# Mutating an antibody Fv against a transporter

The most distinctive residue of this site is an aspartate near the end of a helix, which the antibody surrounds with backbone hydrogen bonds. The target is a transporter, possibly just one domain of it, and the binder is an Fv. All structures and outcomes here come from computation, and none has been measured in the lab.

Target: MESQPNNPLHGKTLEAILNELVDYYGWEQMGYYVNINSFQHEPSVKSSLNFLRKTPWARKKVEDLYLKMQERK

Starting design: VH: EVKLVESEGGLVQPGSSMKFSCTASGFTFSKYNMAWVRQVPGKGLEWVANIGAFGKYKDYLDSLKSRFIISRDNAKNILYLQMSSLKSEDTATYYCARRDGLFGFQYWGQGTTLTVSS VL: DIVMTQSQKFMSTSVGDRVSVTCKASQNIGNYLAWYQQKPGQSPKALIYSASTRHSGVPDRFTGSGSGTDFTLTINNVQSEDLAYFCQQVYDPRATFGGGTKLEIK

Modelled complex:
Amino acid sequence: MESQPNNPLHGKTLEAILNELVDYYGWEQMGYYVNINSFQHEPSVKSSLNFLRKTPWARKKVEDLYLKMQERK
Amino acid sequence: EVKLVESEGGLVQPGSSMKFSCTASGFTFSKYNMAWVRQVPGKGLEWVANIGAFGKYKDYLDSLKSRFIISRDNAKNILYLQMSSLKSEDTATYYCARRDGLFGFQYWGQGTTLTVSS
Amino acid sequence: DIVMTQSQKFMSTSVGDRVSVTCKASQNIGNYLAWYQQKPGQSPKALIYSASTRHSGVPDRFTGSGSGTDFTLTINNVQSEDLAYFCQQVYDPRATFGGGTKLEIK
């Protein structure tokens, strides 16, 4: 979790970010925006978190998608 | 068999409130995002509102967001649309639909008609 | 919001004809396009997803094509029914619909 003031990610766990994205987009549209295998084949929050925690470039794309989502709200 | 069944419609006066429910069966309701869509007689389909599977994300057609509230009860498998301050232009058939991502809205209810008339 | 345009509101045709219903998106939506059929007084029925893939049970006389902004539903061997056809983008969660195209069978 990043501890930057006024950052939309502030106080948000990766799990919380992923849950909000899934609730907003659904798994299939997330797979379109962030092209990673765990969003496209039997997706789950648990498996996606495991992958994202090990994969900085994918985590960055997910976090960027979250920021984009917050701007559209 | 996936089924979506909307509650009975009605005739109401302008300024009234109405709540539609949609009872879901044949699938794990809590895993799917849901939508309401309406259709004015003789016109096309208009998206009304979305709700996420966890019930936290909600979104509305901009002109409706001050008067319409989408909600869901995942324990009872029911989707809701609360409508207030109803106007004659809200007269339409309202459909409950399951949002299947890439597959579009694969499953629809039979539709329920709201008539707002003095 | 993404605007979906079906410029043909009505199309006159005859049983057995081949007709094409067009749909244009206001921005690139890839292949995230669905087609629906609606009979008078009934809810929409899903025909096509991913621009060209038929849903289960949909006859092969219905063919979807296109990608990006321009999409076509081709209906071969038109049947004697008074039906409407709608496109929908599913690229954005605010899934918007085209205005619809109604076939008028002579």
């Amino acid at each position: 979790m990043e501890s930057q003031p006024n950052n939309p990610l502030h106080g948000k766990t990766l799990e919380a970010i992923l849950n909000e994205l899934v609730d907003y987009y659904g798994w299939e549209q997330m797979g379109y925006y962030v092209n990673i295998n765990s969003f496209q084949h039997e997706p789950s929050v648990k498996s996606s978190l495991n992958f994202l925690r090990k994969t900085p470039w994918a985590r960055k794309k997910v976090e960027d998608l979250y920021l984009k989502m917050q701007e559209r709200k | 068999e996936v089924k979506l069944v909307e509650s009975e419609g009605g005739l109401v006066q302008p300024g009234s409130s109405m709540k539609f429910s949609c009872t879901a069966s044949g699938f794990t309701f809590s895993k799917y995002n849901m939508a309401w869509v309406r259709q004015v007689p003789g016109k096309g389909l208009e998206w009304v509102a979305n709700i996420g599977a966890f019930g936290k994300y909600k979104d509305y057609l901009d002109s409706l967001k001050s008067r319409f509230i989408i909600s869901r009860d995942n324990a009872k498998n029911i989707l809701y649309l609360q409508m207030s301050s109803l106007k004659s232009e809200d007269t339409a058939t309202y459909y409950c639909a399951r949002r299947d991502g890439l597959f579009g809205f694969q499953y629809w209810g039979q539709g329920t008609t709201l008539t707002v008339s003095s | 919001d993404i605007v979906m345009t079906q410029s043909q509101k009505f199309m006159s045709t005859s049983v057995g004809d081949r007709v094409s219903v067009t749909c244009k998106a206001s921005q690139n939506i890839g292949n995230y396009l669905a087609w629906y059929q609606q009979k008078p007084g009934q809810s929409p029925k899903a025909l096509i997803y991913s621009a060209s893939t038929r849903h289960s049970g949909v006859p092969d006389r219905f063919t979807g094509s296109g990608s990006g902004t321009d999409f076509t539903l081709t209906i071969n061997n038109v049947q004697s029914e008074d039906l409407a056809y709608f496109c929908q983008q599913v690229y954005d969660p605010r899934a918007t619909f085209g205005g619809g195209t109604k076939l008028e069978i002579k």

Numbering is sequential along each chain, not an antibody scheme. The aspartate is target Asp23, held by the backbone of heavy-chain Ala53, Phe54, Lys56 and Tyr57 in CDR-H2. Heavy-chain CDR-H3 meets target Glu28, while the light chain reaches target Tyr24, Tyr25, Gln29, Tyr32, Tyr33 and Arg72. Each candidate is built on the current lead, initially the starting design, and compared with it.

1. Heavy-chain Y57R replaces a CDR-H2 tyrosine that lies against target Asp23, Tyr24 and Lys73. Predicted affinity is about unchanged, so tyrosine stays. The candidate cannot be placed reliably on the target, leaving the arginine's contacts unknown.

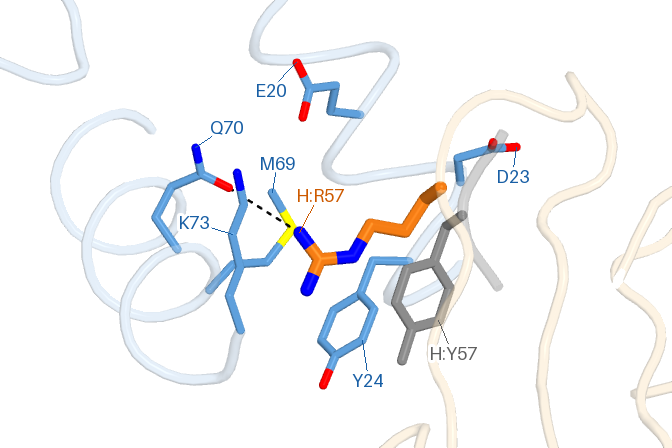
Heavy-chain Y57R near target Asp23, Tyr24 and Lys73, with the old side chain gray, the new one orange and target residues blue. Each close-up shows one of several predicted models, with close polar atoms joined by dashes; the description keeps to bonds found in a majority of the models.

2. Heavy-chain D100S changes a CDR-H3 aspartate that only grazes target Glu28. The mutation is predicted to improve binding and is carried forward. Serine makes equally little contact, and heavy-chain Phe103 loses its packing against that glutamate. The likely gain is electrostatic, since a negative charge beside an acidic target residue is gone.

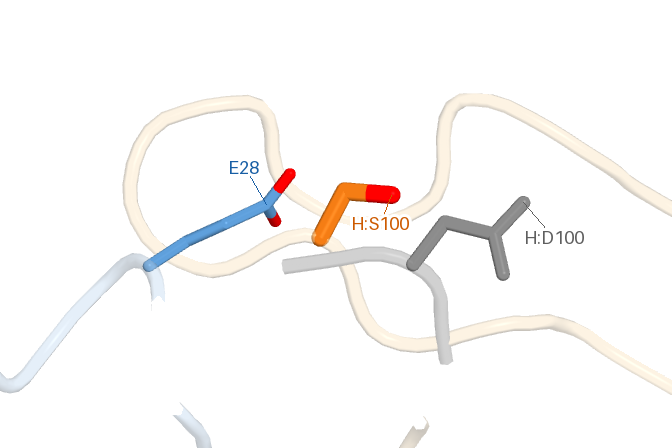
Heavy-chain D100S beside target Glu28.

3. Heavy-chain R99N shortens a CDR-H3 arginine at the fringe of target Tyr24, Tyr25 and Glu28. It scores level with the current lead and is dropped. Asparagine finds no lasting partner. Its loop gains contacts with target Glu28, Gln29 and Tyr33, while the light chain loses contacts with target Tyr25 and Tyr33, so the changes may cancel.

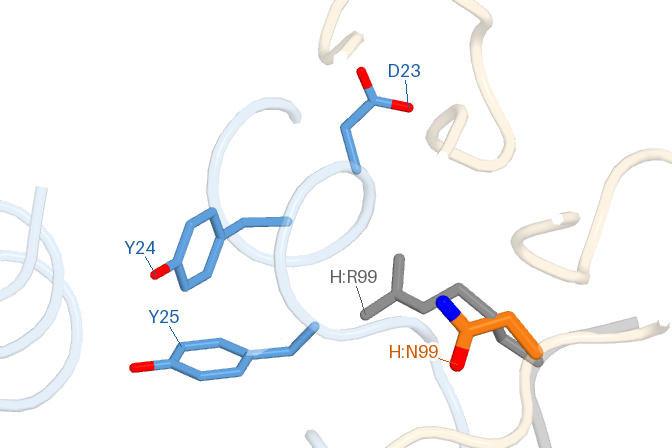
Heavy-chain R99N with target Asp23, Tyr24 and Tyr25.

4. Heavy-chain F54V/G101P alters two loops. Phe54 in CDR-H2 covers target Asn19, Val22, Asp23 and Val45, and Gly101 in CDR-H3 brushes target Glu28 and Gln29. Predicted affinity falls, and no dependable binding geometry emerges. Valine may be too small for that patch, or proline may distort CDR-H3, but the pair cannot separate these explanations.

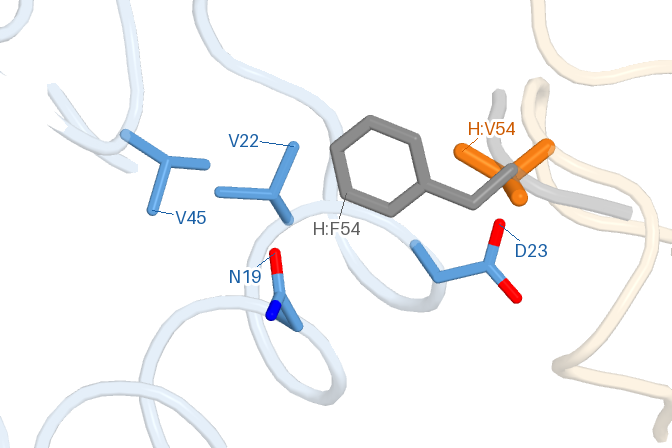
Heavy-chain F54V with target Asn19, Val22, Asp23 and Val45.

5. Heavy-chain L102W enlarges a CDR-H3 leucine resting on target Tyr32. The modelled interface is about as good as before, and leucine stays. Tryptophan rests on the same ring, so its extra surface apparently adds little.

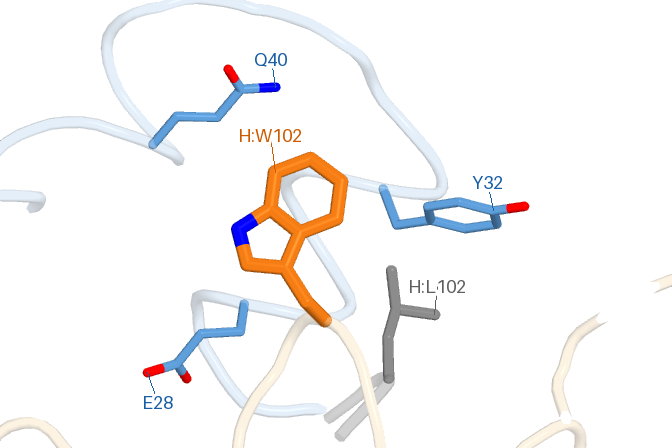
Heavy-chain L102W with target Glu28, Tyr32 and Gln40.

6. Heavy-chain N33D/F54L changes the CDR-H1 asparagine that hydrogen-bonds to the backbone of target Asp23, along with the phenylalanine over target Val22 and Val45. The pair is predicted to impair binding, and its placement is uncertain. A new carboxylate near target Asp23 could be repelled, and leucine may cover the patch less well than a ring.

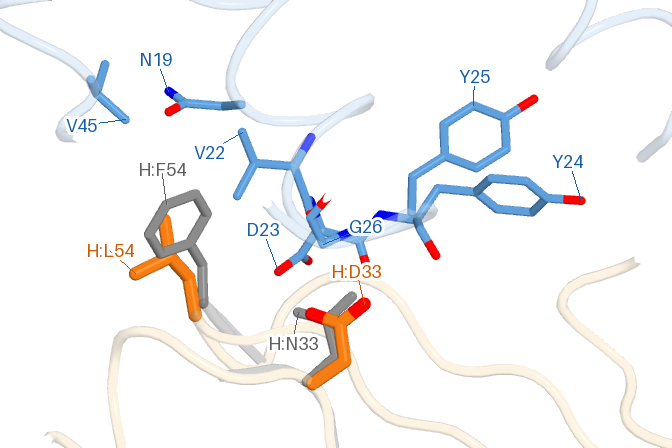
Heavy-chain N33D/F54L laid onto the current lead's pose, with target Val22, Asp23, Tyr24 and Val45.

7. Heavy-chain A53I/L102Y replaces a CDR-H2 alanine, bonded to target Asp23 through its backbone, and the leucine on target Tyr32. Predicted affinity rises, and both mutations are kept. Ile53 retains the bond and adds packing against target Val22 and Trp27. Tyr102 stays on target Tyr32 and adds a backbone bond to target Gln29. The added hydrophobic contact plausibly helps offset light-chain contacts lost at target Tyr25 and Tyr33, though neither mutation is tested alone.

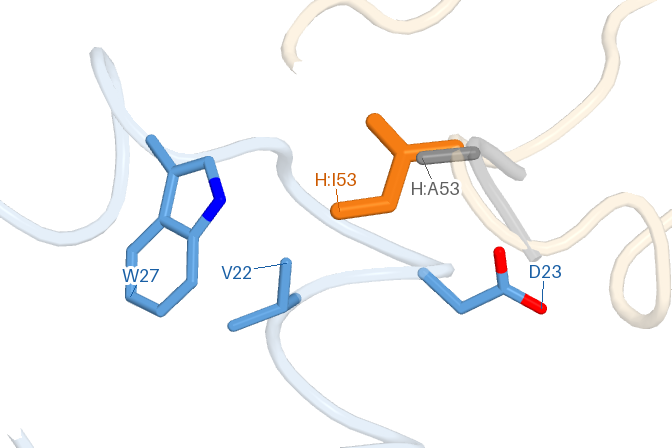
Heavy-chain A53I with target Val22, Asp23 and Trp27.

8. Heavy-chain K31Y swaps a CDR-H1 lysine that hydrogen-bonds to the backbone of target Pro43. Predicted binding holds steady, so lysine remains. Tyrosine lies against target Trp27 and Pro43, apparently an even trade of a polar bond for packing.

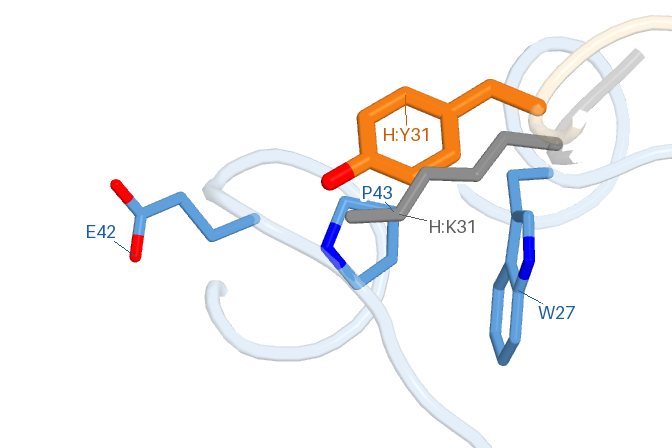
Heavy-chain K31Y with target Trp27, Glu42 and Pro43.

9. Y102D/Y32D replaces heavy-chain Tyr102, which contacts target Gln29 and Tyr32, and light-chain Tyr32 in CDR-L1, which sits against target Tyr32 and Tyr33. The modelled interface deteriorates. The heavy-chain aspartate only skims target Gln29, and the light-chain one target Arg72. New CDR-H3 contacts with target Glu28 and Gln29 probably cannot make up for the lost aromatic packing.

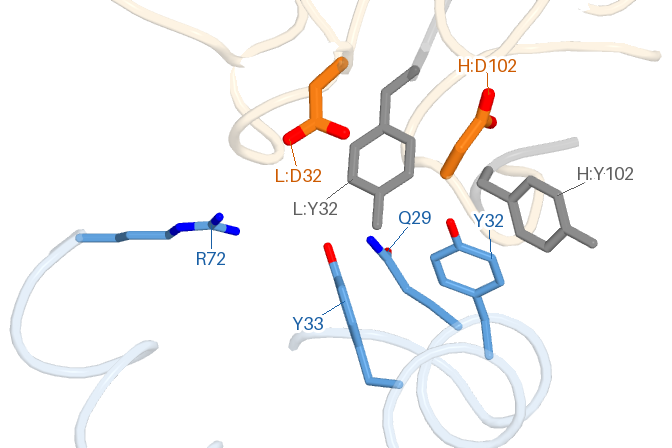
Heavy-chain Y102D and light-chain Y32D with target Gln29, Tyr32, Tyr33 and Arg72.

10. Heavy-chain Y57L exchanges the tyrosine lying on target Asp23 and Tyr24. This candidate scores below the current lead. Leucine keeps both contacts and the backbone bond, but neighbouring heavy-chain Lys56 loses its bond to target Asp23. The side chain at 57 may therefore help set the loop's shape.

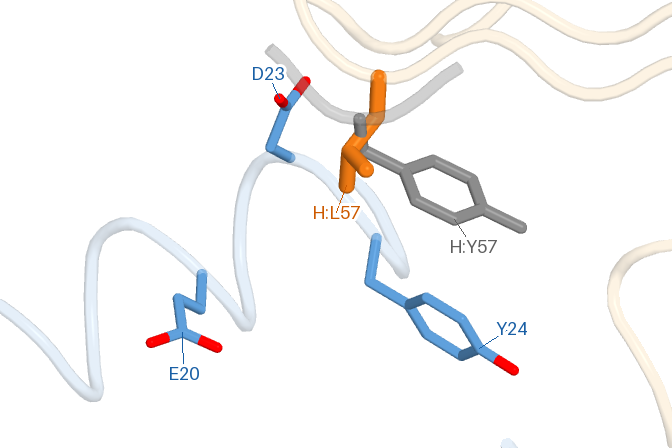
Heavy-chain Y57L with target Glu20, Asp23 and Tyr24.

11. S100A/Y91F removes two hydroxyls. Heavy-chain Ser100 by now hydrogen-bonds to target Glu28, and light-chain Tyr91 in CDR-L3 meets target Arg72 through packing and a backbone bond. Predicted affinity hardly moves, and neither mutation is kept. Phenylalanine preserves both contacts, whereas alanine loses the serine's bond, suggesting that being uncharged matters more at 100 than bonding.

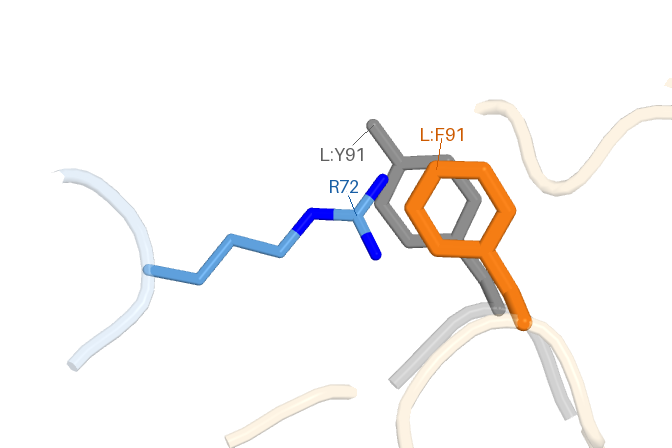
Light-chain Y91F beside target Arg72.

12. Light-chain Y91G/P93I changes the CDR-L3 residues that contact target Arg72 and Tyr24, respectively. The candidate roughly ties with the current lead and is set aside. Glycine has only a glancing contact with target Tyr33, isoleucine stays on target Tyr24, and heavy-chain Phe54 slips off target Val45. The ring at light-chain 91 seems dispensable, unless isoleucine compensates.

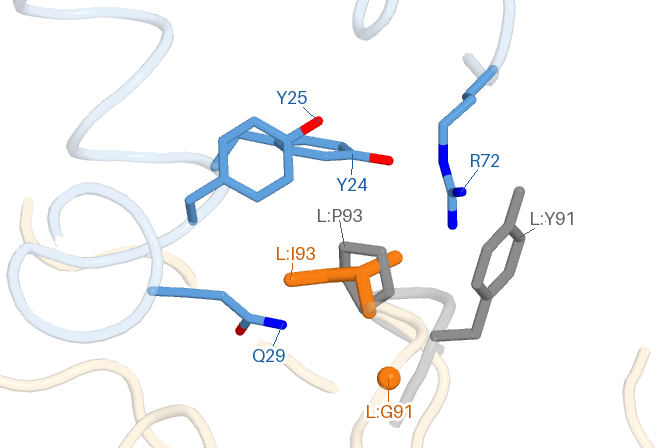
Light-chain Y91G/P93I with target Tyr24, Tyr25, Gln29 and Arg72.

13. Heavy-chain N33V/G52F replaces the asparagine now bonded to the backbone of target Asp23 and Tyr24, plus a CDR-H2 glycine just within reach of target Asp23. Predicted affinity falls sharply, with no trustworthy model of the complex. Valine cannot make side-chain hydrogen bonds, and phenylalanine may crowd the loop around the aspartate.

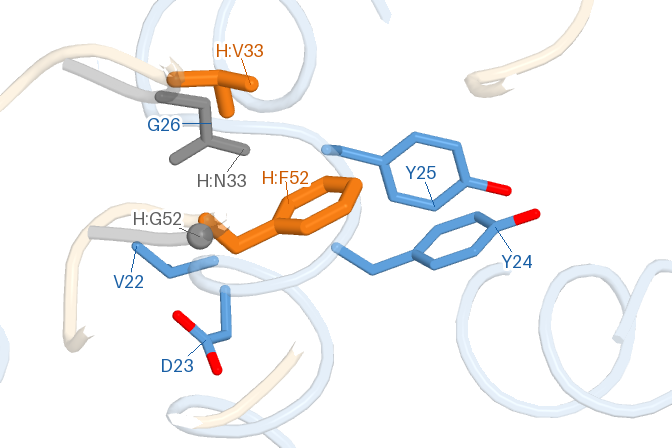
Heavy-chain N33V/G52F laid onto the current lead's pose, with target Val22 through Gly26.

14. Heavy-chain G52A/Y102P changes that same glycine beside target Asp23 and the tyrosine contacting target Gln29 and Tyr32. It scores far below the current lead, and its contacts cannot be assigned. Even a methyl group may be too much at 52, but proline also removes an aromatic ring and constrains CDR-H3, so either could be responsible.

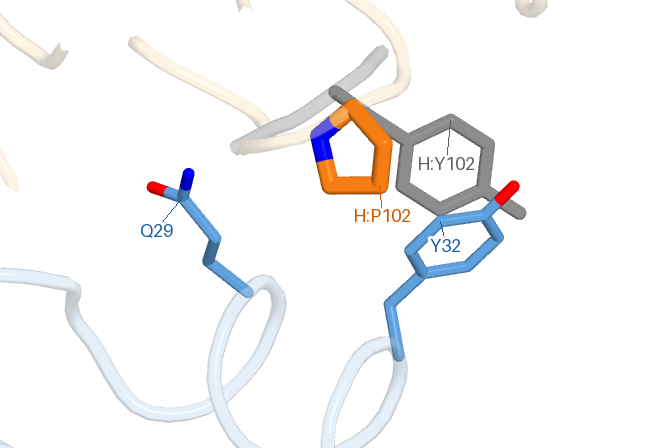
Heavy-chain Y102P with target Gln29 and Tyr32.

15. N33K/P93M replaces heavy-chain Asn33, bonded to the backbone of target Asp23 and Tyr24, and light-chain Pro93, which leans on target Tyr24. The modelled interface improves, making this the current lead. Lysine lies along target Tyr25 and bonds to its backbone and to target Gln29, while methionine spans target Tyr24 and Tyr25. The heavy-chain backbone gains bonds from Ile53 and Gly55 to target Asp23 and from Gly101 to target Glu28. Heavy-chain Tyr57 stops packing against the aspartate, and heavy-chain Tyr102 loses its backbone bond to target Gln29. Longer side chains may seat the loops better, though the credit belongs to the pair.

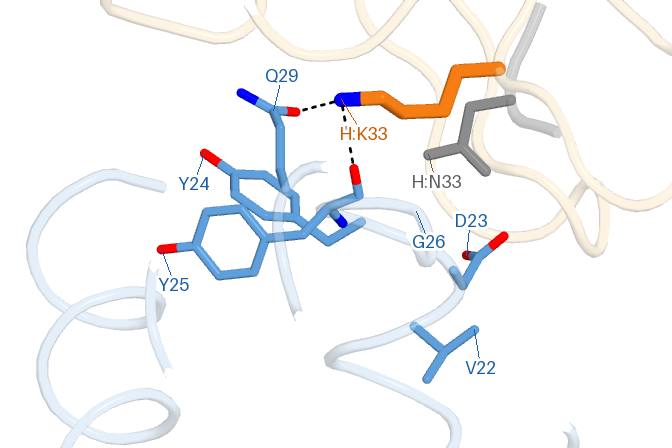
Heavy-chain N33K with target Asp23, Tyr24, Tyr25 and Gln29.

16. Heavy-chain Y32K changes a CDR-H1 tyrosine that rests against target Glu28. It is predicted to improve binding and is kept. Lysine forms a salt bridge with the glutamate, heavy-chain Lys33 gains packing against target Gly26, and heavy-chain Tyr102 bonds to target Gln29. Charge complementarity is the likely reason, consistent with D100S near the same glutamate.

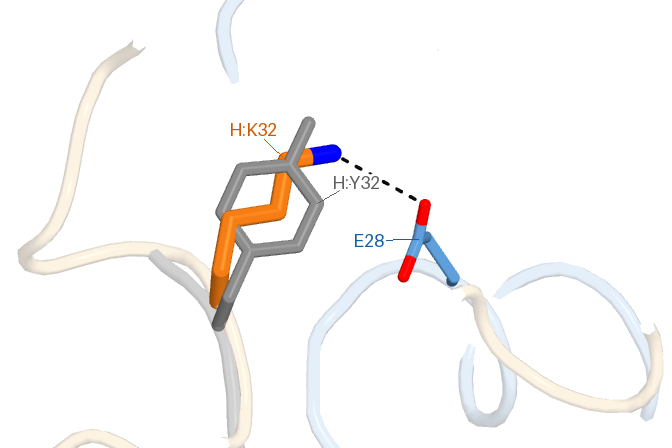
Heavy-chain Y32K beside target Glu28.

17. Heavy-chain F54S/Y57V replaces two CDR-H2 aromatics, one covering target Asn19, Val22, Asp23 and Val45, the other target Tyr24. Predicted affinity falls steeply, and the binding geometry is unresolved. Losing both rings probably strips away packing and loosens the backbone around target Asp23.

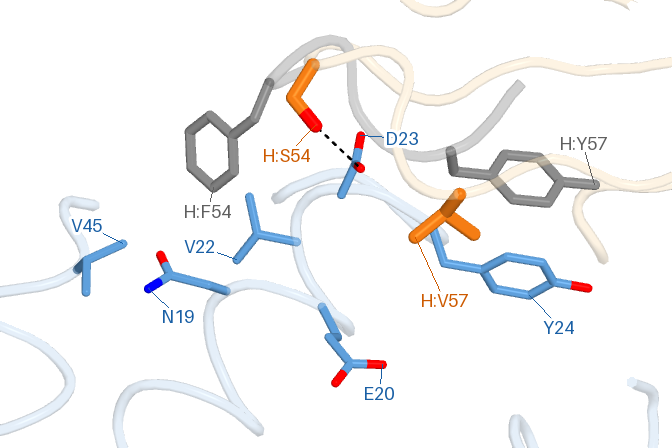
Heavy-chain F54S/Y57V with target Asn19, Val22, Asp23, Tyr24 and Val45.

The best design is candidate 16, carrying heavy-chain Y32K/N33K/A53I/D100S/L102Y and light-chain P93M. Its predicted binding is far better than that of the starting design, although the modelled interface is only moderately certain.

Final design: VH: EVKLVESEGGLVQPGSSMKFSCTASGFTFSKKKMAWVRQVPGKGLEWVANIGIFGKYKDYLDSLKSRFIISRDNAKNILYLQMSSLKSEDTATYYCARRSGYFGFQYWGQGTTLTVSS VL: DIVMTQSQKFMSTSVGDRVSVTCKASQNIGNYLAWYQQKPGQSPKALIYSASTRHSGVPDRFTGSGSGTDFTLTINNVQSEDLAYFCQQVYDMRATFGGGTKLEIK

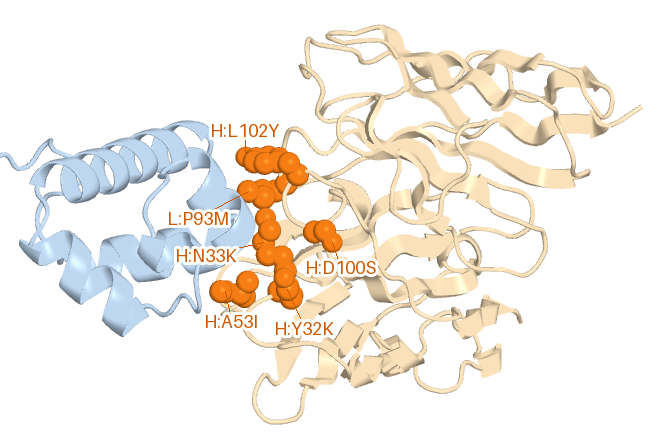
The whole final complex, with the target pale blue, the binder pale orange and side chains that differ from the start as orange spheres.

For this target, the predictions favor a heavy-chain backbone at 53–57 that hydrogen-bonds around target Asp23. They favor flanking it with hydrophobic side chains: isoleucine at 53 on target Val22, phenylalanine at 54 over target Val22 and Val45, and tyrosine at 57 on target Tyr24. Near target Glu28, they favor a positive charge at heavy-chain 32 and a small neutral residue at heavy-chain 100. Target Tyr24 and Tyr25 suit the long pair of heavy-chain Lys33 and light-chain Met93, while target Tyr32 suits bulky residues such as tyrosine at heavy-chain 102 and light-chain 32.

The predictions disfavor aspartate at heavy-chain 100 and leucine at heavy-chain 57. On the weaker evidence of paired mutations, they also argue against shrinking heavy-chain Phe54, enlarging heavy-chain Gly52, putting aspartate or valine at heavy-chain 33, introducing proline at heavy-chain 101 or 102, and facing the target's tyrosines with acidic side chains.